# Designing a minibinder against Bartonella glutathione S-transferase

The binder covered a mixed surface on glutathione S-transferase from Bartonella. On one side lay loops with exposed backbone, small polar residues and scattered charges. On the other lay a helix bearing hydrophobic side chains, followed by a charged rim.

Target sequence: MLVLWGRPTSSNVKKVLWTLEEIGLDYQFVKAGGPYGGLDTPEFLALNPNGLVPTIKDDELVLWESNTIVRYLAARYGKGVLWIEDCGKRAAAEKWMDWTMATLFSPFVDLLMNVVRLAPEKRDPQKVVASVEKFEKGLSIMDGELKKQPFLSGENLGIGDIIPGVFVYYYYAMELPRKNKFSNVEAWYQKLQTRPGYKKHVMIPIS

The starting design was a helical minibinder of 79 residues: MSRRRWTRRQRAAERRVRRRSRTPAGRRIAELLRAYGVTDPLDQLPYVDTLEDVANQPLGPGHALAVLAEILDSAARNR

The predicted pose of the binder on its target:
């Protein structure tokens, strides 16, 4: 039995939940972190010394780092679904996982804080504008790739789409001063919205 | 240190912040909040919650902590 510690509102946990639904793998979801607590106990810290979610246990394997978990689940259980057998084609998809964390993550955190999490009087509107611009520069790069192929991973949804897909939901679901349209990103986003796992786990109200 | 006379909401937030400050990530953000003089638990909680939601790494040049630190620095400059 696969066990997942997490909470639905964590962007990193959403990556894993969506992946599990795409694969169709049964799992036990243990709510942890935020209102559920439980990240500071000796028992949890023995599983994940960082005290963070997501964390999984799959038989004897305990694993953390959300992108690594996505890759592991796809490789072990997701052949013919999310996993690309050819290592070169797989690497071309995987780069989007790392690229997203290097490029979209920082403006995403700025937006989450200044649009949603901070009390209105503590928000910085200039930060929002600047962060939208940074995020949209990243979307322009994605848009160029999506002009060439229907998914970042190629002809089908794959691991290269999971991480950017989670962050793009936030971009389109928040009330933002968007300046540019990205027709190929939008077409891709529409395809993601047809996925039951995306609707169930990613497209929840932002909090 | 003086004792705080907080509302029910502030006390609930304080308990949540205190609980989370016992993890590696929680200690790091608690240190930053203290350094910037953010004492109201309702102002602290968005930083603590967000770090937990987005961080995979509590200690390194971790994106989440650096982004949150820059937000705190900006807030301090703007009063």
């Amino acid at each position: 039995m696969l066990v997942l510690w997490g909470r639905p509102t964590s962007s990193n946990v959403k990556k894993v939940l969506w992946t599990l639904e795409e694969i169709g793998l049964d799992y036990q979801f243990v709510k942890a972190g935020g209102p559920y607590g439980g990240l500071d106990t000796p028992e949890f810290l023995a599983l994940n010394p960082n005290g963070l979610v997501p964390t999984i246990k799959d038989d004897e394997l305990v694993l953390w780092e959300s992108n690594t978990i996505v890759r592991y689940l796809a490789a072990r259980y997701g052949k013919g679904v999310l996993w690309i057998e050819d290592c070169g084609k797989r690497a071309a998809a995987e780069k989007w996982m790392d690229w997203t964390m290097a490029t979209l993550f920082s403006p995403f955190v700025d937006l989450l804080m200044n649009v949603v999490r901070l009390a209105p009087e503590k928000r910085d509107p200039q930060k929002v504008v600047a962060s939208v611009e940074k995020f949209e520069k990243g979307l322009s790069i994605m848009d160029g790739e999506l002009k060439k192929q229907p998914f970042l991973s190629g002809e089908n949804l794959g691991i290269g789409d999971i991480i950017p897909g989670v962050f793009v939901y936030y971009y389109y679901a928040m009330e933002l001063p968007r300046k540019n349209k990205f027709s190929n990103v939008e077409a891709w986003y529409q395809k993601l919205q047809t996925r039951p796992g995306y609707k169930k786990h990613v497209m929840i109200p932002i909090s | 240190m003086s004792r705080r006379r907080w509302t029910r909401r502030q006390r609930a937030a304080e308990r949540r912040v205190r609980r989370r400050s016992r993890t590696p990530a929680g200690r790091r953000i608690a240190e930053l909040l203290r350094a910037y003089g953010v004492t109201d638990p309702l102002d602290q909680l968005p930083y603590v919650d967000t770090l937990e939601d987005v961080a995979n790494q509590p200690l390194g040049p971790g994106h989440a902590l650096a982004v949150l630190a820059e937000i705190l620095d900006s807030a301090a400059r703007n009063r």

Nothing was measured in the lab: the structures were predicted, and each effect was judged by how the prediction rated the interface. A script chose the replacements, and each variant was built on and compared with the best design so far, called the incumbent.

At the start, binder helix 1 lay along the target loop carrying Gly34 and Asp40. Helix 3 reached from the target's Arg7 and Ser10 across to Met113 and Arg117, and helix 4 covered the target's Phe105, Val109 and Met113.

## Helix 1 and the edges of the interface

The first variant, D43W/H63F, was predicted to bind worse than the starting design, which stayed in place. Binder Asp43 had formed a salt bridge with target Lys122, whereas tryptophan only rested against that lysine. At binder position 63, histidine and phenylalanine both met target Phe105. The lost charge pair was a plausible cause, but neither replacement was tested alone.

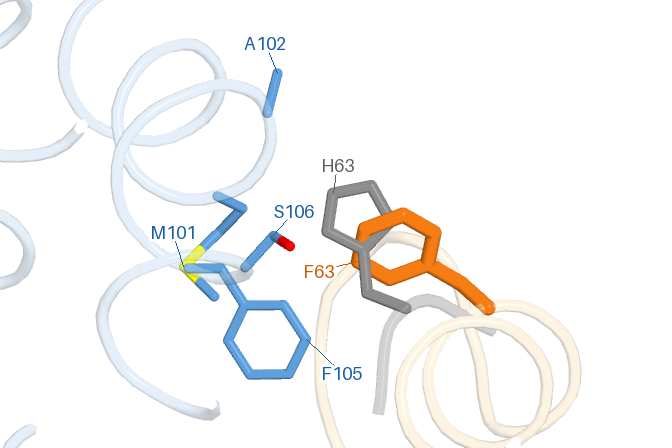
H63F beside target Met101, Phe105 and Ser106, with the old side chain in gray, the new one in orange and the target's residues in blue. Each close-up shows one of several predicted models, with close polar atoms joined by dashes; the text follows the consensus of the predictions, so the two can differ.

R16Y/Y36H scored above the starting design and became the incumbent. Binder Arg16 had had no steady partner, while Tyr16 lay against target Gly34, where the absence of a side chain can let a flat ring approach the backbone. Binder position 36 made no steady target contact in either form. Elsewhere, binder Asp49 gained salt bridges to target Arg7 and Arg117, and binder Asp53 lost its bridge to Arg7. The gain could not be assigned to either replacement, and both were carried forward.

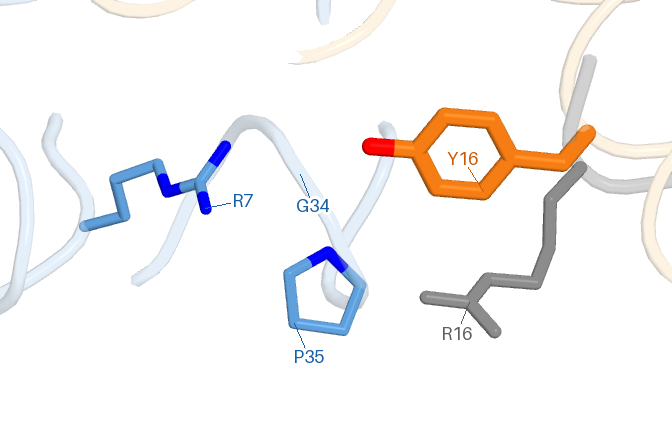
R16Y with target Arg7, Gly34 and Pro35.

R20L left computed binding about level and was not kept. Binder Arg20 had donated a hydrogen bond to the backbone of target Gly34, which leucine only grazed. Either that bond contributed little, or new contacts made up for it, among them a salt bridge from binder Glu52 to target Arg7.

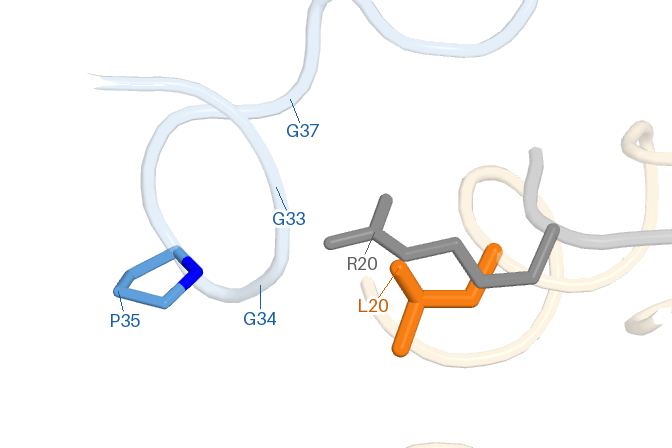
R20L near target Gly33, Gly34, Pro35 and Gly37.

With P58I/N78R, computed binding went down, and the incumbent stood. Pro58, in the binder loop between helices 3 and 4, had sat against target Asn67 and Met101. Isoleucine instead met target Glu65 and hydrogen-bonded to it through its own backbone. Binder Asn78 had hydrogen-bonded to target Asp124, whereas arginine leaned on that residue and bonded to the backbone of target Arg123. Losing proline may have loosened the loop, though either replacement could have been responsible.

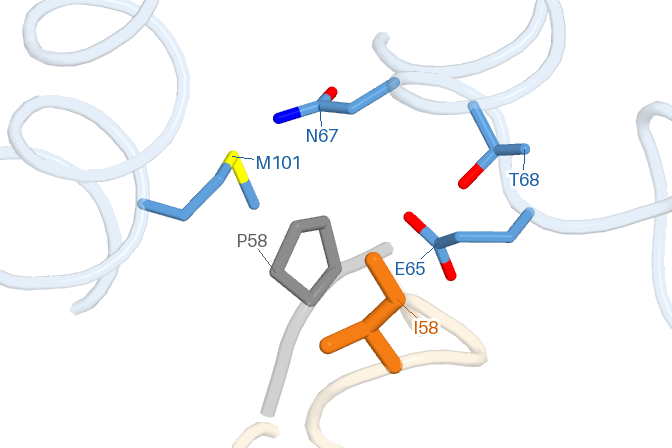
P58I among target Glu65, Asn67, Thr68 and Met101.

R19N scored about the same as the incumbent and was set aside. Both arginine and asparagine at this helix 1 position only brushed target Asp40, so there was apparently little to lose.

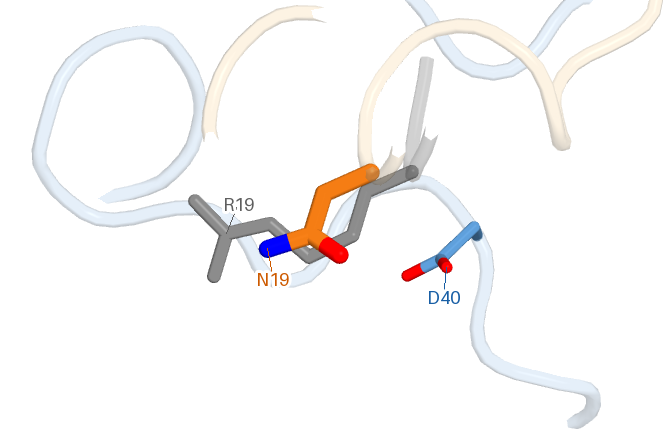
R19N next to target Asp40.

## Helix 3 and the target's arginines

P46K was predicted to bind far worse and was rejected. Binder Pro46 had nestled against target Arg117 and Leu118. The lysine variant could not be placed reliably on the target, so its contacts could not be read. A long, positively charged side chain may have been a poor fit for a snug site beside an arginine.

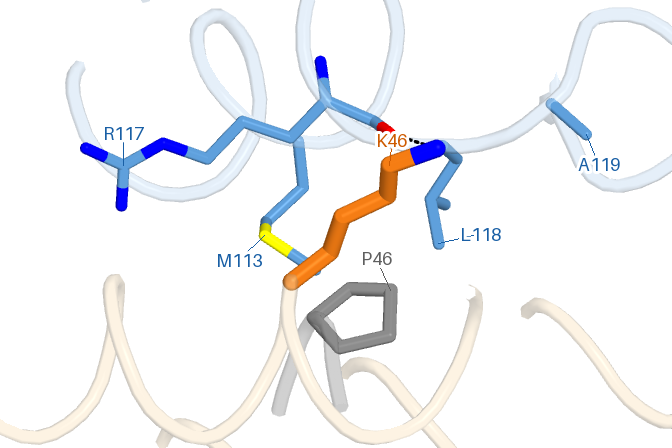
P46K with target Met113, Arg117, Leu118 and Ala119.

R22K/D53F scored below the incumbent and was dropped. Lysine at binder position 22 touched target Asp40, as arginine had. Binder Asp53 had made a salt bridge to target Arg117 and hydrogen bonds to target Ser10 and Asn12. Phenylalanine kept a backbone bond to Ser10 and pressed against target Thr9, Ser10, Leu112 and Arg117, but its ring could not reproduce the carboxylate's interactions. This suggested that the site favored charge pairing over bulk, although D53F was not isolated.

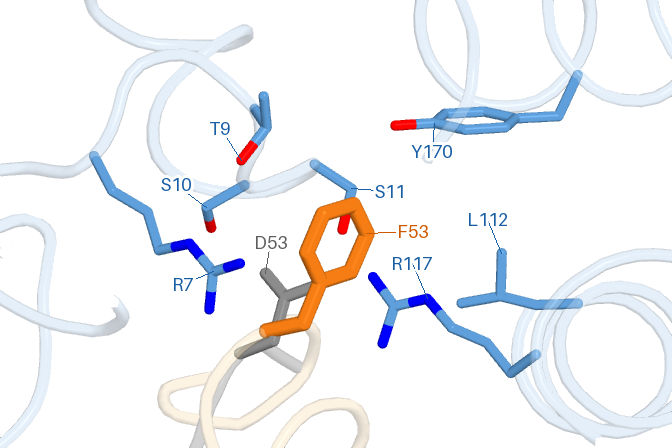
D53F surrounded by target Arg7, Thr9, Ser10, Leu112 and Arg117.

E52L/L59Q sent computed binding sharply down and was also discarded. Binder Glu52 had hydrogen-bonded to the backbone of target Gly34 and lain against target Leu39. The leucine that replaced it met the target's own Leu52 instead. Binder Leu59 had only skimmed target Met101, and glutamine found no steady partner. Binder Arg20 also lost its bond to target Gly34, and binder Asp49 its bridge to target Arg7. These polar losses pointed toward position 52, without excluding a role for position 59.

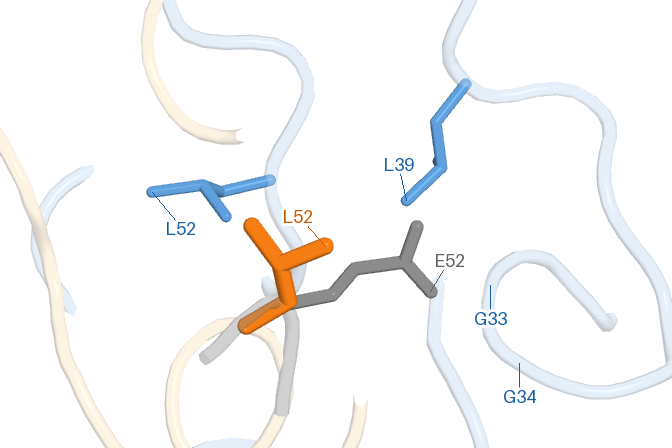
E52L beside target Gly33, Gly34, Leu39 and Leu52.

## Helix 4 and the loop before it

V67I made no appreciable difference to predicted binding, so valine stayed. Both side chains touched target Ser106 and Val109, and isoleucine also reached target Phe105. The site seemed to have room for an extra methyl group without rewarding it.

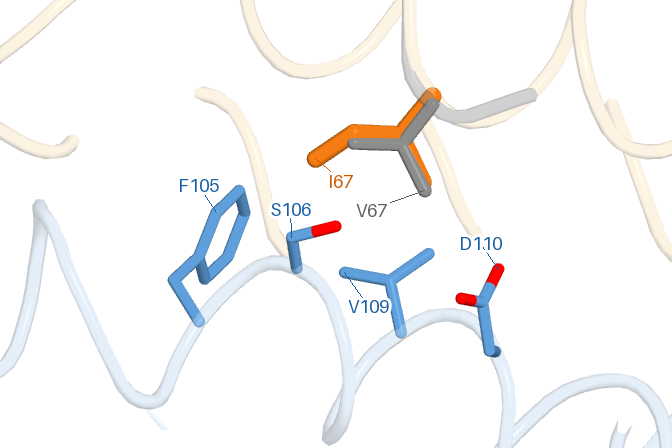
V67I facing target Phe105, Ser106, Val109 and Asp110.

N56D was predicted to bind better and gave a new incumbent. Binder Asn56 had rested on target Leu52, Val53 and Pro54, with hydrogen bonds to the target backbone at Val53, Pro54, Glu65 and Ser66. Aspartate lay against target Asn12 and Glu65, close to the latter's negative charge, which would normally be unfavorable. Nearby, binder Asp53 regained its salt bridge to target Arg7 and lost a hydrogen bond to target Ser10. The contacts did not readily explain the improvement.

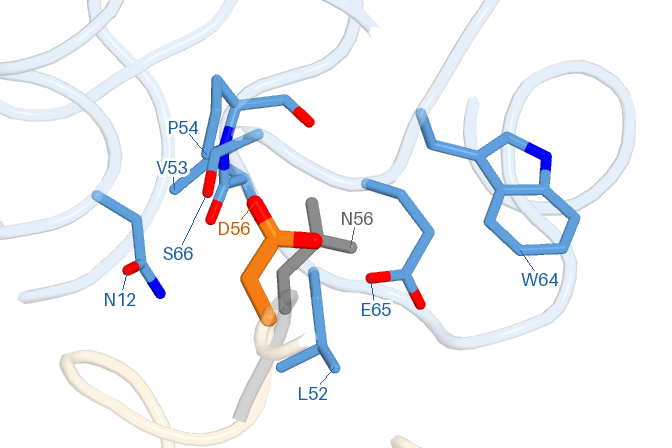
N56D among target Asn12, Leu52, Val53, Pro54, Glu65 and Ser66.

With E70S, computed binding went up again, and the serine was carried forward. Binder Glu70 had formed a salt bridge with target Lys127, and serine made a hydrogen bond to the same lysine. Exposed salt bridges often yield little, because they restrain flexible side chains and compete with water. A short polar residue may have held the lysine at less cost. Changes elsewhere could also have helped, as binder Asp53 traded its bridge to target Arg7 for a hydrogen bond to target Ser10.

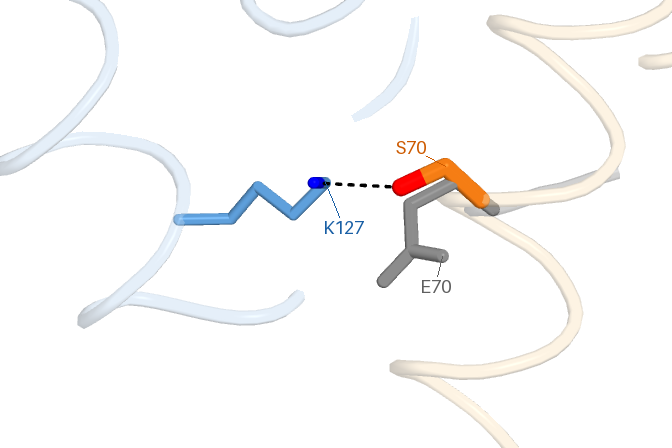
E70S opposite target Lys127.

At the same position, S70W scored below the new incumbent, and serine remained. Tryptophan lay against target Lys127 without the hydrogen bond. Taken with the glutamate result, this suggested that a small polar side chain suited the spot better than a long charged one or a bulky ring.

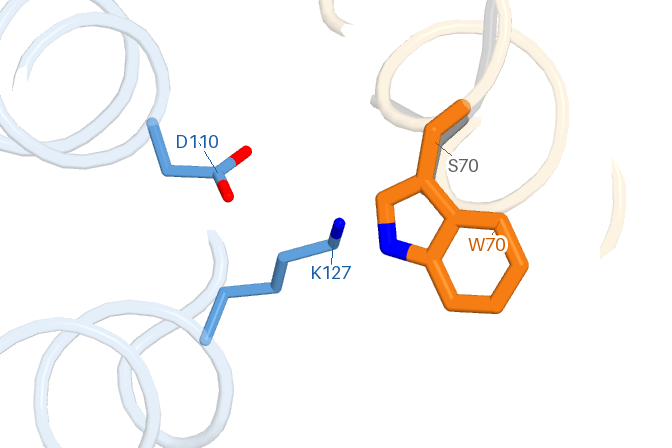
S70W with target Asp110 and Lys127.

## The hydrophobic patch and its rim

L68V was predicted to bind much worse and was not retained. Binder Leu68 had reached target Met113, but the shorter valine made no steady target contact. Binder Pro46 also lost touch with that methionine. Although the replacement looked conservative, it probably left an important hydrophobic side chain poorly covered. Valine's branching close to the backbone also makes it less suited to a helix.

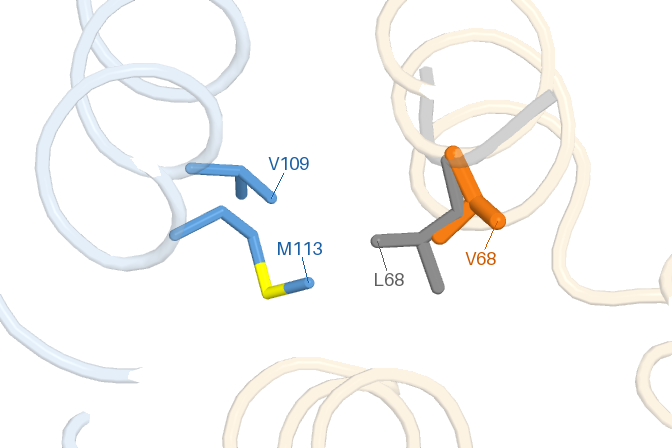
L68V near target Val109 and Met113.

N78Y lowered computed binding, so asparagine was kept. Near the binder's C-terminus, Asn78 had hydrogen-bonded to target Asp124, while tyrosine made no lasting contact with the target. Binder Ser74 also came away from target Lys127. The small amide may have helped tether the end of helix 4.

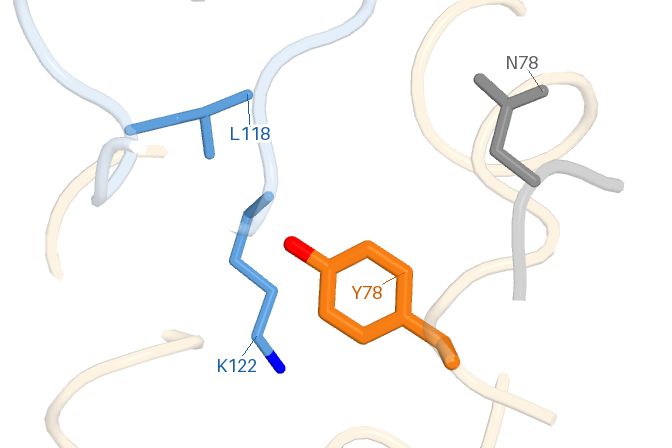
N78Y with target Leu118 and Lys122, the old binder superimposed on the new pose.

R22K/A64G scored below the incumbent and went no further. Binder Arg22 had formed a salt bridge with target Asp40 in this incumbent, and lysine kept the contact without the bridge. Binder Ala64 had set its methyl group against target Phe105, which glycine scarcely reached. Glycine also tends to weaken helices. Because R22K appeared only alongside other replacements, its own effect remained unknown.

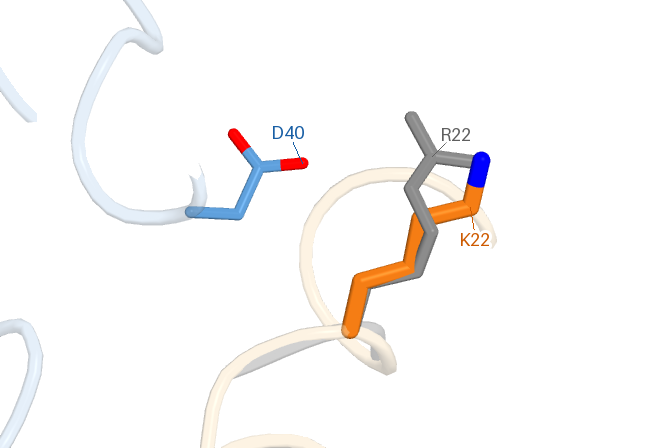
R22K beside target Asp40.

V54M was predicted to bind about as well as the incumbent and was not adopted. Binder Val54 had touched target Phe105 and Val109, and methionine kept both while extending to target Phe108. Several hydrogen bonds elsewhere were rearranged. As at binder position 67, a larger hydrophobic side chain was tolerated with no clear benefit.

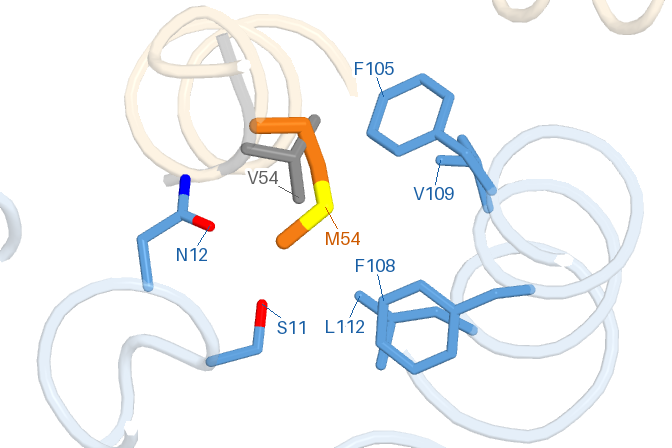
V54M among target Asn12, Phe105, Phe108, Val109 and Leu112.

L68Y scored far below the incumbent, which kept its leucine. Tyrosine still touched target Met113 and added target Val109, so its own contacts did not explain the fall. However, binder Pro46 again parted from target Met113, and binder Ala55 from target Leu52. With valine apparently too short and tyrosine perhaps too bulky or polar, the position seemed to need leucine's particular shape to keep helix 3 seated as well.

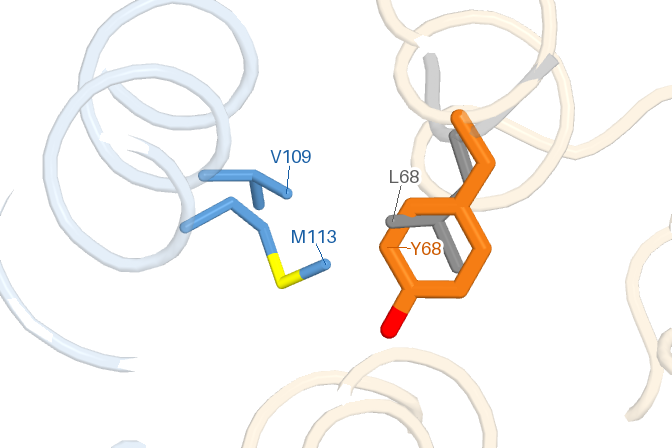
L68Y facing target Val109 and Met113.

Computed binding went down with S74M, and the incumbent was unchanged. Binder Ser74 had hydrogen-bonded to target Asp124 and sat against target Lys127. Methionine made only glancing contact with either, probably because its long nonpolar side chain offered little to two charged partners.

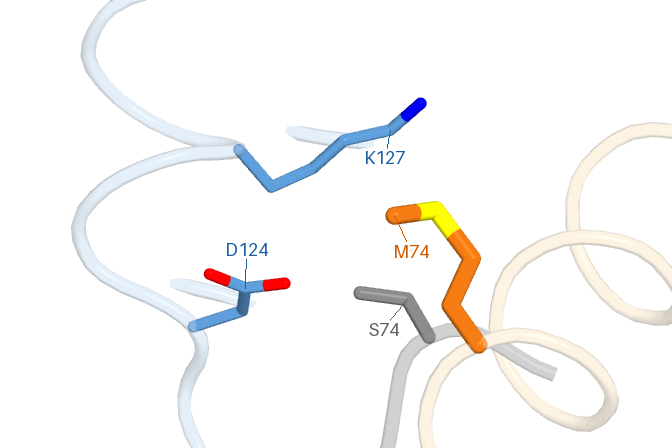
S74M with target Asp124 and Lys127.

## The interface as a whole

The best design was the incumbent established by E70S. It carried R16Y/Y36H/N56D/E70S and was predicted to bind far better than the starting design, with a confidently modelled interface.

Final sequence: MSRRRWTRRQRAAERYVRRRSRTPAGRRIAELLRAHGVTDPLDQLPYVDTLEDVADQPLGPGHALAVLASILDSAARNR

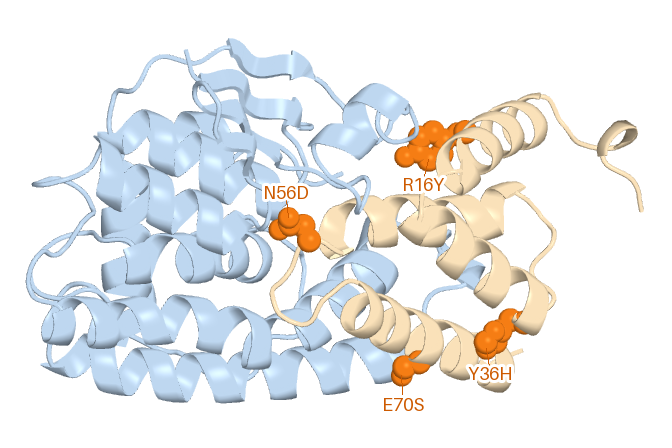
The whole final complex, with the target in pale blue, the binder in pale orange and the side chains that differ from the start as orange spheres.

The predictions favored a close hydrophobic fit around the target's Met113, Arg117 and Leu118. Binder Pro46 and Leu68 were the most sensitive positions tested singly: lysine at 46, and valine or tyrosine at 68, all brought large predicted losses. Over target Phe105 and Val109, valine sufficed at binder positions 54 and 67.

Toward the target's loops and arginines, the favored binder had Tyr16 and Glu52 at target Gly34, with binder Asp49 and Asp53 pairing with target Arg117 and binder Asp43 with target Lys122. Support for these was less direct, coming from paired replacements or contacts alone. Aspartate was preferred to asparagine at binder position 56, for unclear reasons.

Along the rim formed by target Asp124 and Lys127, the predictions favored small hydrogen-bonding side chains, namely the binder's Ser70, Ser74 and Asn78. They argued against putting bulky aromatic or nonpolar residues on that rim, exchanging the acids of helix 3 for hydrophobic residues, or disturbing the fit around target Met113.